The target is a HepT-like ribonuclease domain-containing protein from the Terrabacteria group: MSRRSQESYLWDIADSCRAILEFTQGRSFSDYKEDRMLRRAVERELSIVGEAVSQAARRFPEMEQYIGDVRQIVGFRNRIIHAYADVDPAIIWGIVRNEVPPLLEMAEALLGERP

The starting binder is an antibody Fv, numbered sequentially along each chain: VH: DVQLQESGPSLVKPSQTLSLTCSVTGDSVEYDAWSWIRKFPGNRLEYMGYVFLLDDTGYNPSLKSRISITRDTSKNQYYLDLNSVTTEDTATYYCANQHGYYWGQGTLVTVSA VL: DIVLTQSPATLSVTPGNSVSLSCRASQSINVFLHWYQQKSHESPRLLIKYASLLHSGIPSRFRGRGRGTRFRLSINSVETEDFGMYFCQQTLSSPSTFGGGTKLEIK

Modelled complex:
């Protein structure tokens, strides 16, 4: 039975990070806080990122080391999945502004030399 | 624009605790990971540690028994406490966000009797 | 700890010429290598992320490359504001570590 490659997980991580940045482009925190559809879209994409990161780390020992700088997103995904729909939007906004761009950059850099 | 500014004493006696404050403007301390880095005489840089959401911290093992990094979101500040200093702790101390996008100007702290 | 060895320690250059700075890691750090500039009496300034990605606002004359254990920072047509210290940093293995720096000075 075929298993997902390391590059496949990085691709999913990059794809969802790009979606988050596209959804939030040109938006302020006030815009984000007031737009429930936007909040739910971002929360879903972060959950996808966290699941991909978690699965990649379990499957590929070197991925665990690579993802180490972003394990806060994984821990946050676990809290979102077990939390109510109304996770504090300020916390999510902080992740989007400060952790998502570096995670995307990492994923793109890892993919860029090894397509 | 995000700006960081270190403040605290420039002279600390051996065995005392070095305490520094980083004041942040243009972003909320609550939502980024914030770190301290120091530069020794001779241009050697050392990553000291960070504080993040829910007061999650990570410290350089060489400092783990002596270092504490905390934050106060109501003042939009975060702090360095380094216990039991010696002259080897003389350095310029920088606050920065964890990814290195924003740095303070640095503050020289001299440890001497 | 991962040791980063930068060379040369000092590099003298006439403005307008191009230079290349080296950083070597004691073990593979894949692309987890970042470059900073620090001018006299200033804080470090991030130039290059993940070996090759130019940080926002950094002039395109700066270029990074490398993977694994060997990395280079190139500056095409050095300008007078480029003189100062250059540091590499690895973020793959805890604790994060910095190289000893290269001083870029006017010839």

The site is mostly helical. The heavy chain meets target Gln72 and the stretch from Ala90 to Glu105, while the light chain covers target Gln65, Tyr66 and the stretch from Glu105 to Leu110. All structures and binding outcomes here are computed, not measured.

What happens when heavy Asp27Pro and Tyr31Phe are combined with light Phe32Tyr and Thr91Val? This candidate is predicted to diminish binding greatly. Heavy Phe31 reaches more of the target, including Phe29 and Trp93, but gives up a backbone hydrogen bond to Asn98. Light residue 32 loses target Leu110. No single replacement can take the blame.

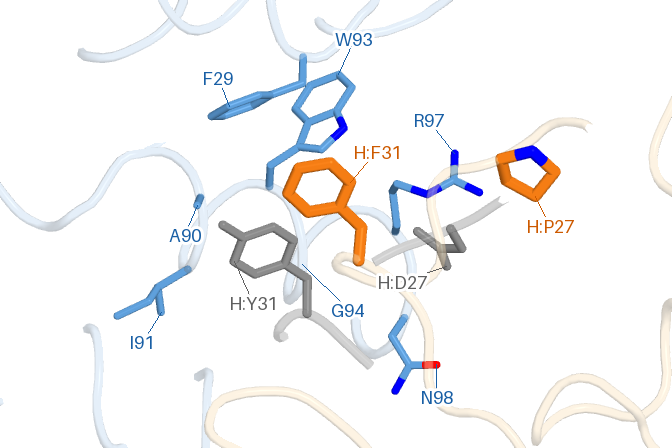
Heavy Tyr31Phe and Asp27Pro near target Phe29, Trp93 and Arg97, with old side chains gray, new ones orange and target residues blue. Here and below, any dashes link polar atoms that lie close in one sampled model; the discussion ignores those that don't recur across predictions.

Does heavy Tyr31Phe help when paired with light Asn30Ser? The pair is predicted to boost binding and becomes the working design. Heavy Phe31 adds target Phe29 and Trp93 to its contacts with Ala90 and Gly94, a nonpolar patch that plausibly suits a ring without a hydroxyl. Light Ser30 preserves the hydrogen bond to target Tyr66. Either replacement could be responsible.

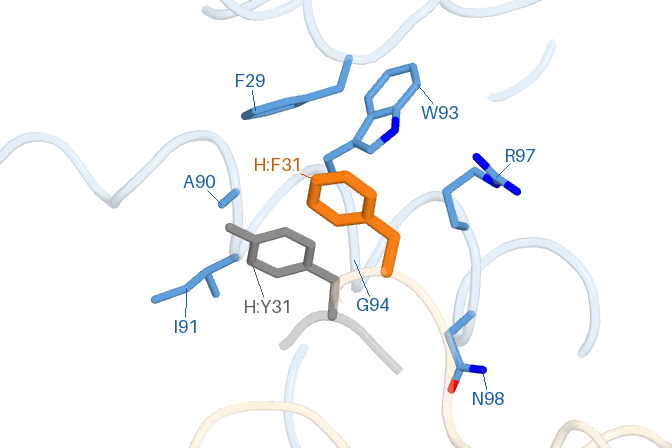
Heavy Tyr31Phe beside target Phe29, Ala90, Trp93 and Gly94.

How does light Tyr50Leu fare? It brings a large predicted loss. The tyrosine lies across target Pro102, Glu105 and Met106, whereas leucine touches Glu105 and Ala109. Nearby light Ser30 and Val31 also lose contacts, suggesting that the broad ring helps seat the light chain.

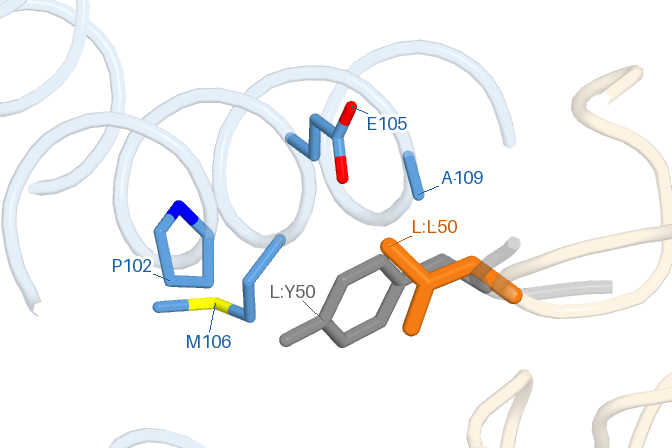
Light Tyr50Leu with target Pro102, Glu105, Met106 and Ala109.

What about removing a neighboring ring with light Phe32Ala? This candidate is expected to be a stronger binder and is carried forward. Contact with target Met106 goes, but the backbones of light residues 31 and 32 now hydrogen-bond to target Tyr66, and light Ser30 bonds to target Glu62. The smaller side chain probably lets the loop settle closer.

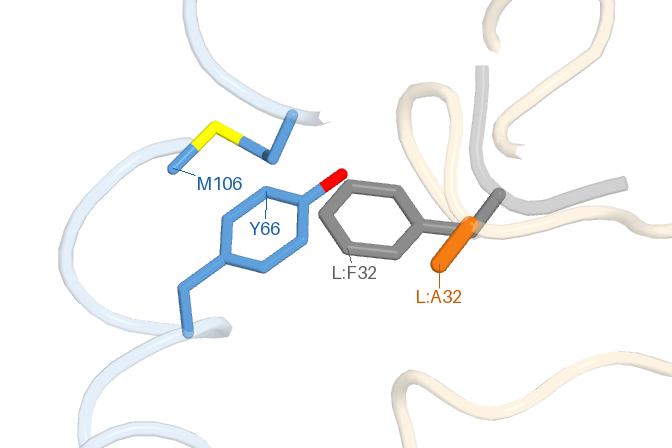
Light Phe32Ala beside target Tyr66 and Met106.

What does reversing a charge with heavy Glu30Arg do? It is predicted to diminish binding. Glutamate only grazes target Ala90, and arginine merely brushes Ala90 and Phe29. Heavy Asp32 even gains a salt bridge to target Arg97, so the contacts leave this result unexplained.

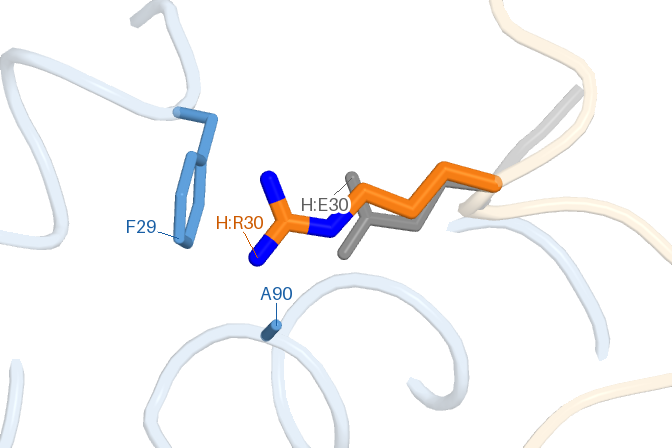
Heavy Glu30Arg near target Phe29 and Ala90.

Does light Ser52Arg make a difference? Predicted binding is essentially unchanged, so serine stays. Where serine skims target Ala109, arginine rests against Ala109 and Gly112, but extra contact at this edge seems to add little.

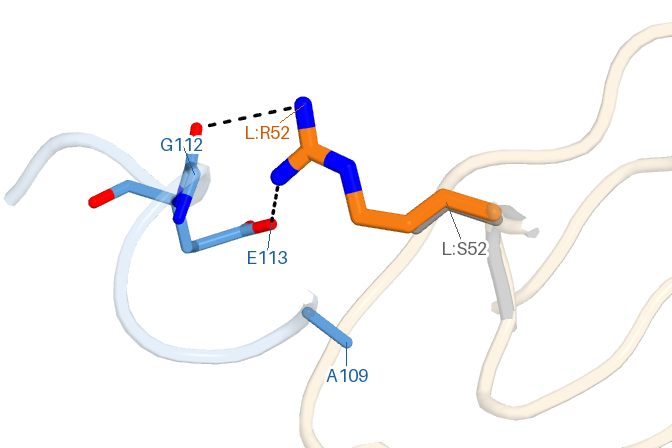
Light Ser52Arg near target Ala109, Gly112 and Glu113.

What if heavy Phe31Tyr and light Ser30Asn restore two starting residues? The result is a large predicted loss. Heavy Tyr31 lets go of target Gly94. Light Asn30 makes neither of serine's hydrogen bonds to target Glu62 and Tyr66, and light Val31 loses its backbone bond to that tyrosine. The closely seated loop may have little room for asparagine, though the two effects are not separated.

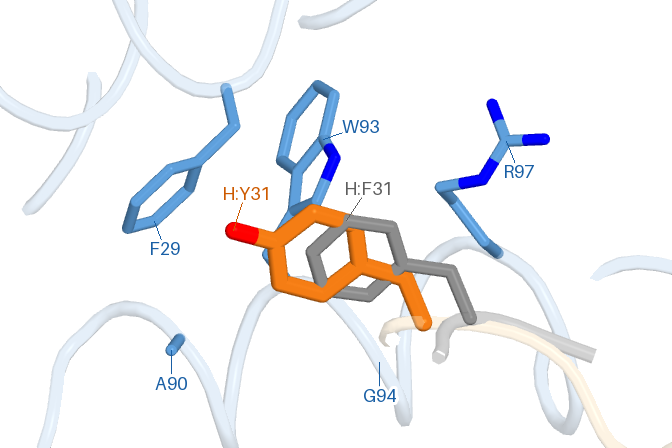
Heavy Phe31Tyr with target Phe29, Ala90, Trp93 and Gly94.

How do heavy Asp27Tyr, Tyr50Trp and Phe52Arg fare with light Tyr50Ser? The candidate is expected to be a much weaker binder. It cannot be placed reliably on the target, so its contacts are unknown. In the working design, heavy Asp27 pairs with target Arg97, heavy Tyr50 hydrogen-bonds to target Arg71, and the other two rings supply packing. Disturbing them all may simply remove too much.

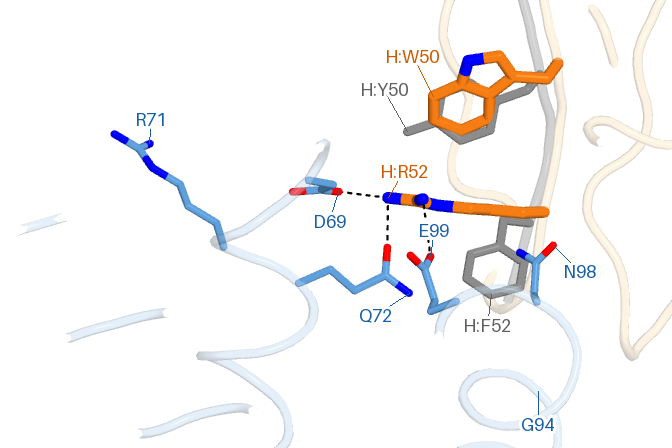
Heavy Phe52Arg and Tyr50Trp with target Arg71, Gln72 and Asn98.

What follows from heavy Leu54Ile and Tyr101Pro with light Ser30Asn and Leu92Phe? They are predicted to diminish binding sharply. Heavy residue 54 leaves target Ile91, and proline cannot supply the tyrosine's hydrogen bond to target Glu105. Light Asn30 again lacks serine's bonds, while light Phe92 touches the same residues as leucine.

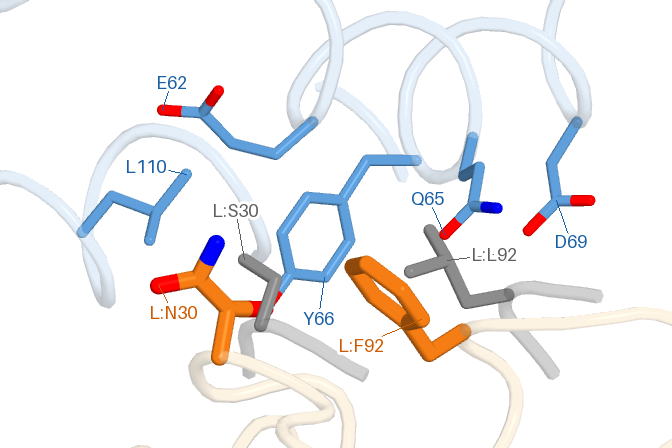
Light Ser30Asn and Leu92Phe near target Glu62, Gln65 and Tyr66.

Is heavy Asp56Thr with light Lys49Arg an improvement? This candidate is expected to be a weaker binder. Light Arg49 keeps the salt bridge to target Glu105, but neutral heavy Thr56 gives up a salt bridge to target Arg71 and a hydrogen bond to Gln72, making it the likelier cause.

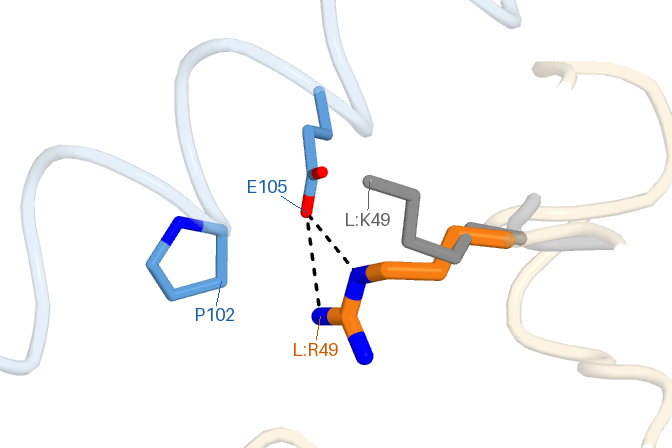
Light Lys49Arg beside target Pro102 and Glu105.

What comes of heavy Phe52Trp with light Ser28Gly, Ile29Val and Ser52Arg? There is a predicted gain, and all four enter the working design. The larger ring of heavy Trp52 keeps target Gln72 and Asn98 and adds Glu99. Light Arg52 now hydrogen-bonds to the backbone of target Ala109, while light residues 28 and 29 remain peripheral. Tryptophan is a plausible contributor, since the arginine alone changed little, but it is not tested separately.

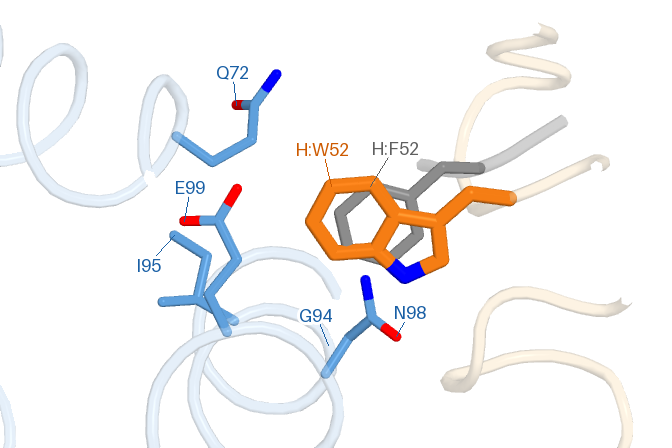
Heavy Phe52Trp with target Gln72, Asn98 and Glu99.

Where do heavy Glu30Phe, Trp52Val and Leu53Tyr lead when joined by light Arg52Tyr? They lead to a large predicted loss. Heavy Phe30 settles on target Ala90 and heavy Tyr53 bonds to target Gln72, but heavy Val52 makes no lasting contact, and light Tyr52 lacks the bond to target Ala109. The added rings apparently cannot make up for what is removed.

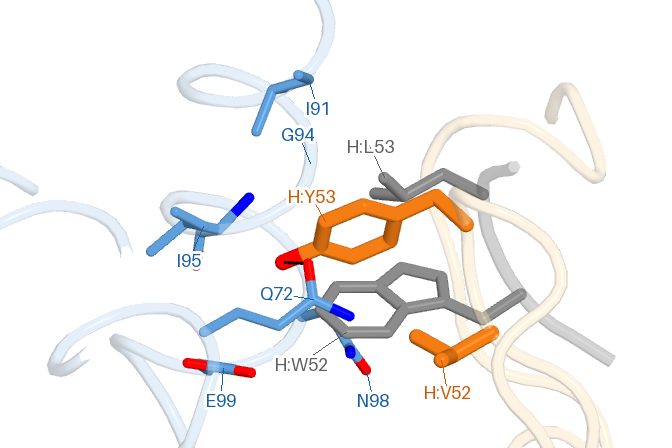
Heavy Leu53Tyr and Trp52Val near target Gln72, Ile91, Gly94 and Asn98.

Do light Val31Thr and Arg52Val help? They are predicted to diminish binding. Light Thr31 adds a hydrogen bond to target Tyr66. Light Val52 touches target Ala109 and Glu113 but cannot donate arginine's bond to the Ala109 backbone. Losing that bond, or a positive charge near an acidic surface, may outweigh the addition.

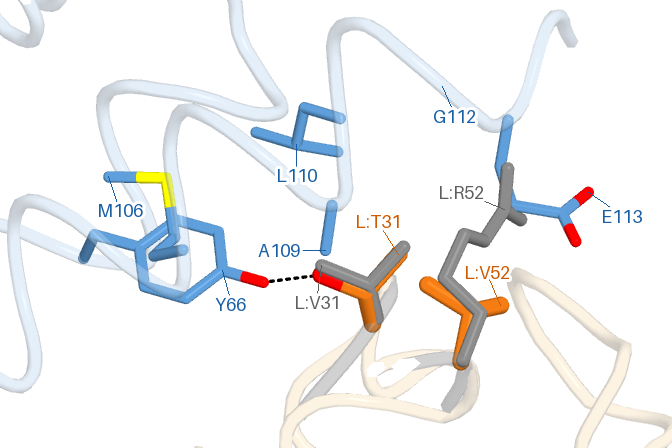
Light Val31Thr and Arg52Val with target Tyr66, Ala109, Leu110 and Glu113.

How about heavy Phe31Tyr and His99Gln with light Thr91Ala and Leu92Val? This is expected to be a far weaker binder. Heavy Tyr31 loses target Gly94 and Arg97. Heavy Gln99 bonds to the backbone of target Arg97 in place of histidine's hold on Asn98 and Pro102. The light chain also loses much of its grip on target Tyr66, so the cost may be spread across both chains.

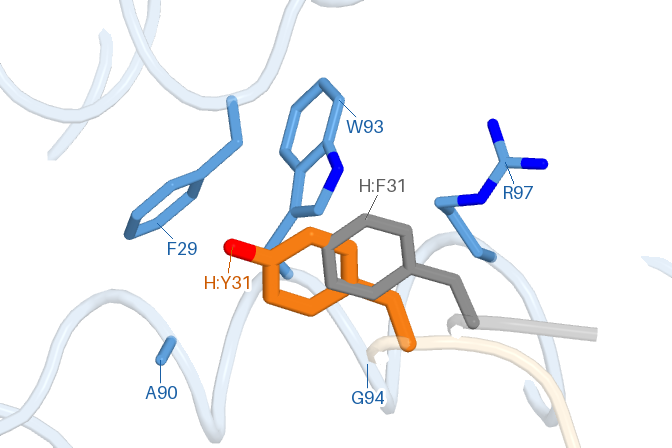
Heavy Phe31Tyr beside target Phe29, Trp93, Gly94 and Arg97.

What does light Leu92Val do alone? Predicted binding stays about level, and leucine is retained. Valine covers the same target residues, Gln65 and Tyr66, which suggests that the previous loss depends on the other replacements.

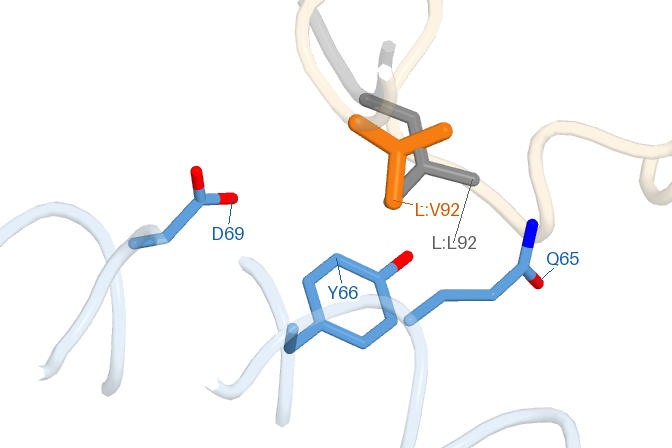
Light Leu92Val near target Gln65, Tyr66 and Asp69.

The best design overall carries heavy Tyr31Phe and Phe52Trp with light Ser28Gly, Ile29Val, Asn30Ser, Phe32Ala and Ser52Arg. Its interface is confidently modelled, and it is expected to be a much stronger binder than the start: VH: DVQLQESGPSLVKPSQTLSLTCSVTGDSVEFDAWSWIRKFPGNRLEYMGYVWLLDDTGYNPSLKSRISITRDTSKNQYYLDLNSVTTEDTATYYCANQHGYYWGQGTLVTVSA VL: DIVLTQSPATLSVTPGNSVSLSCRASQGVSVALHWYQQKSHESPRLLIKYARLLHSGIPSRFRGRGRGTRFRLSINSVETEDFGMYFCQQTLSSPSTFGGGTKLEIK

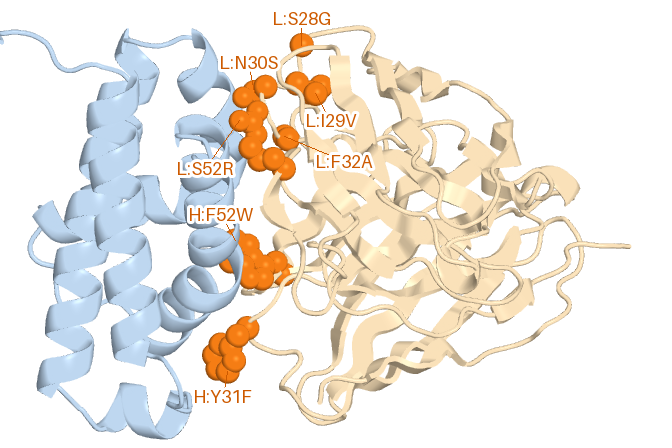
The whole final complex, with the target pale blue, the binder pale orange and side chains that differ from the start as orange spheres.

Against this target, the predictions favor small residues around target Tyr66: serine at light 30 for hydrogen bonding, and alanine at light 32, apparently to let the backbone approach. They favor rings elsewhere: phenylalanine at heavy 31 against target Phe29 and Trp93, tryptophan at heavy 52 over target Gln72 and Asn98, and tyrosine at light 50 across target Pro102 and Met106.

The favored design also keeps its polar partners: heavy Asp27 and Asp32 for target Arg97, heavy Asp56 for target Arg71, heavy His99 for target Asn98, heavy Tyr101 and light Lys49 for target Glu105, and light Arg52 for the backbone of target Ala109.

The predictions argue against leucine at light 50 and arginine at heavy 30. On the less direct evidence of combined replacements, they also discourage tyrosine at heavy 31, asparagine at light 30, removing the ring at heavy 52, and giving up those polar partners.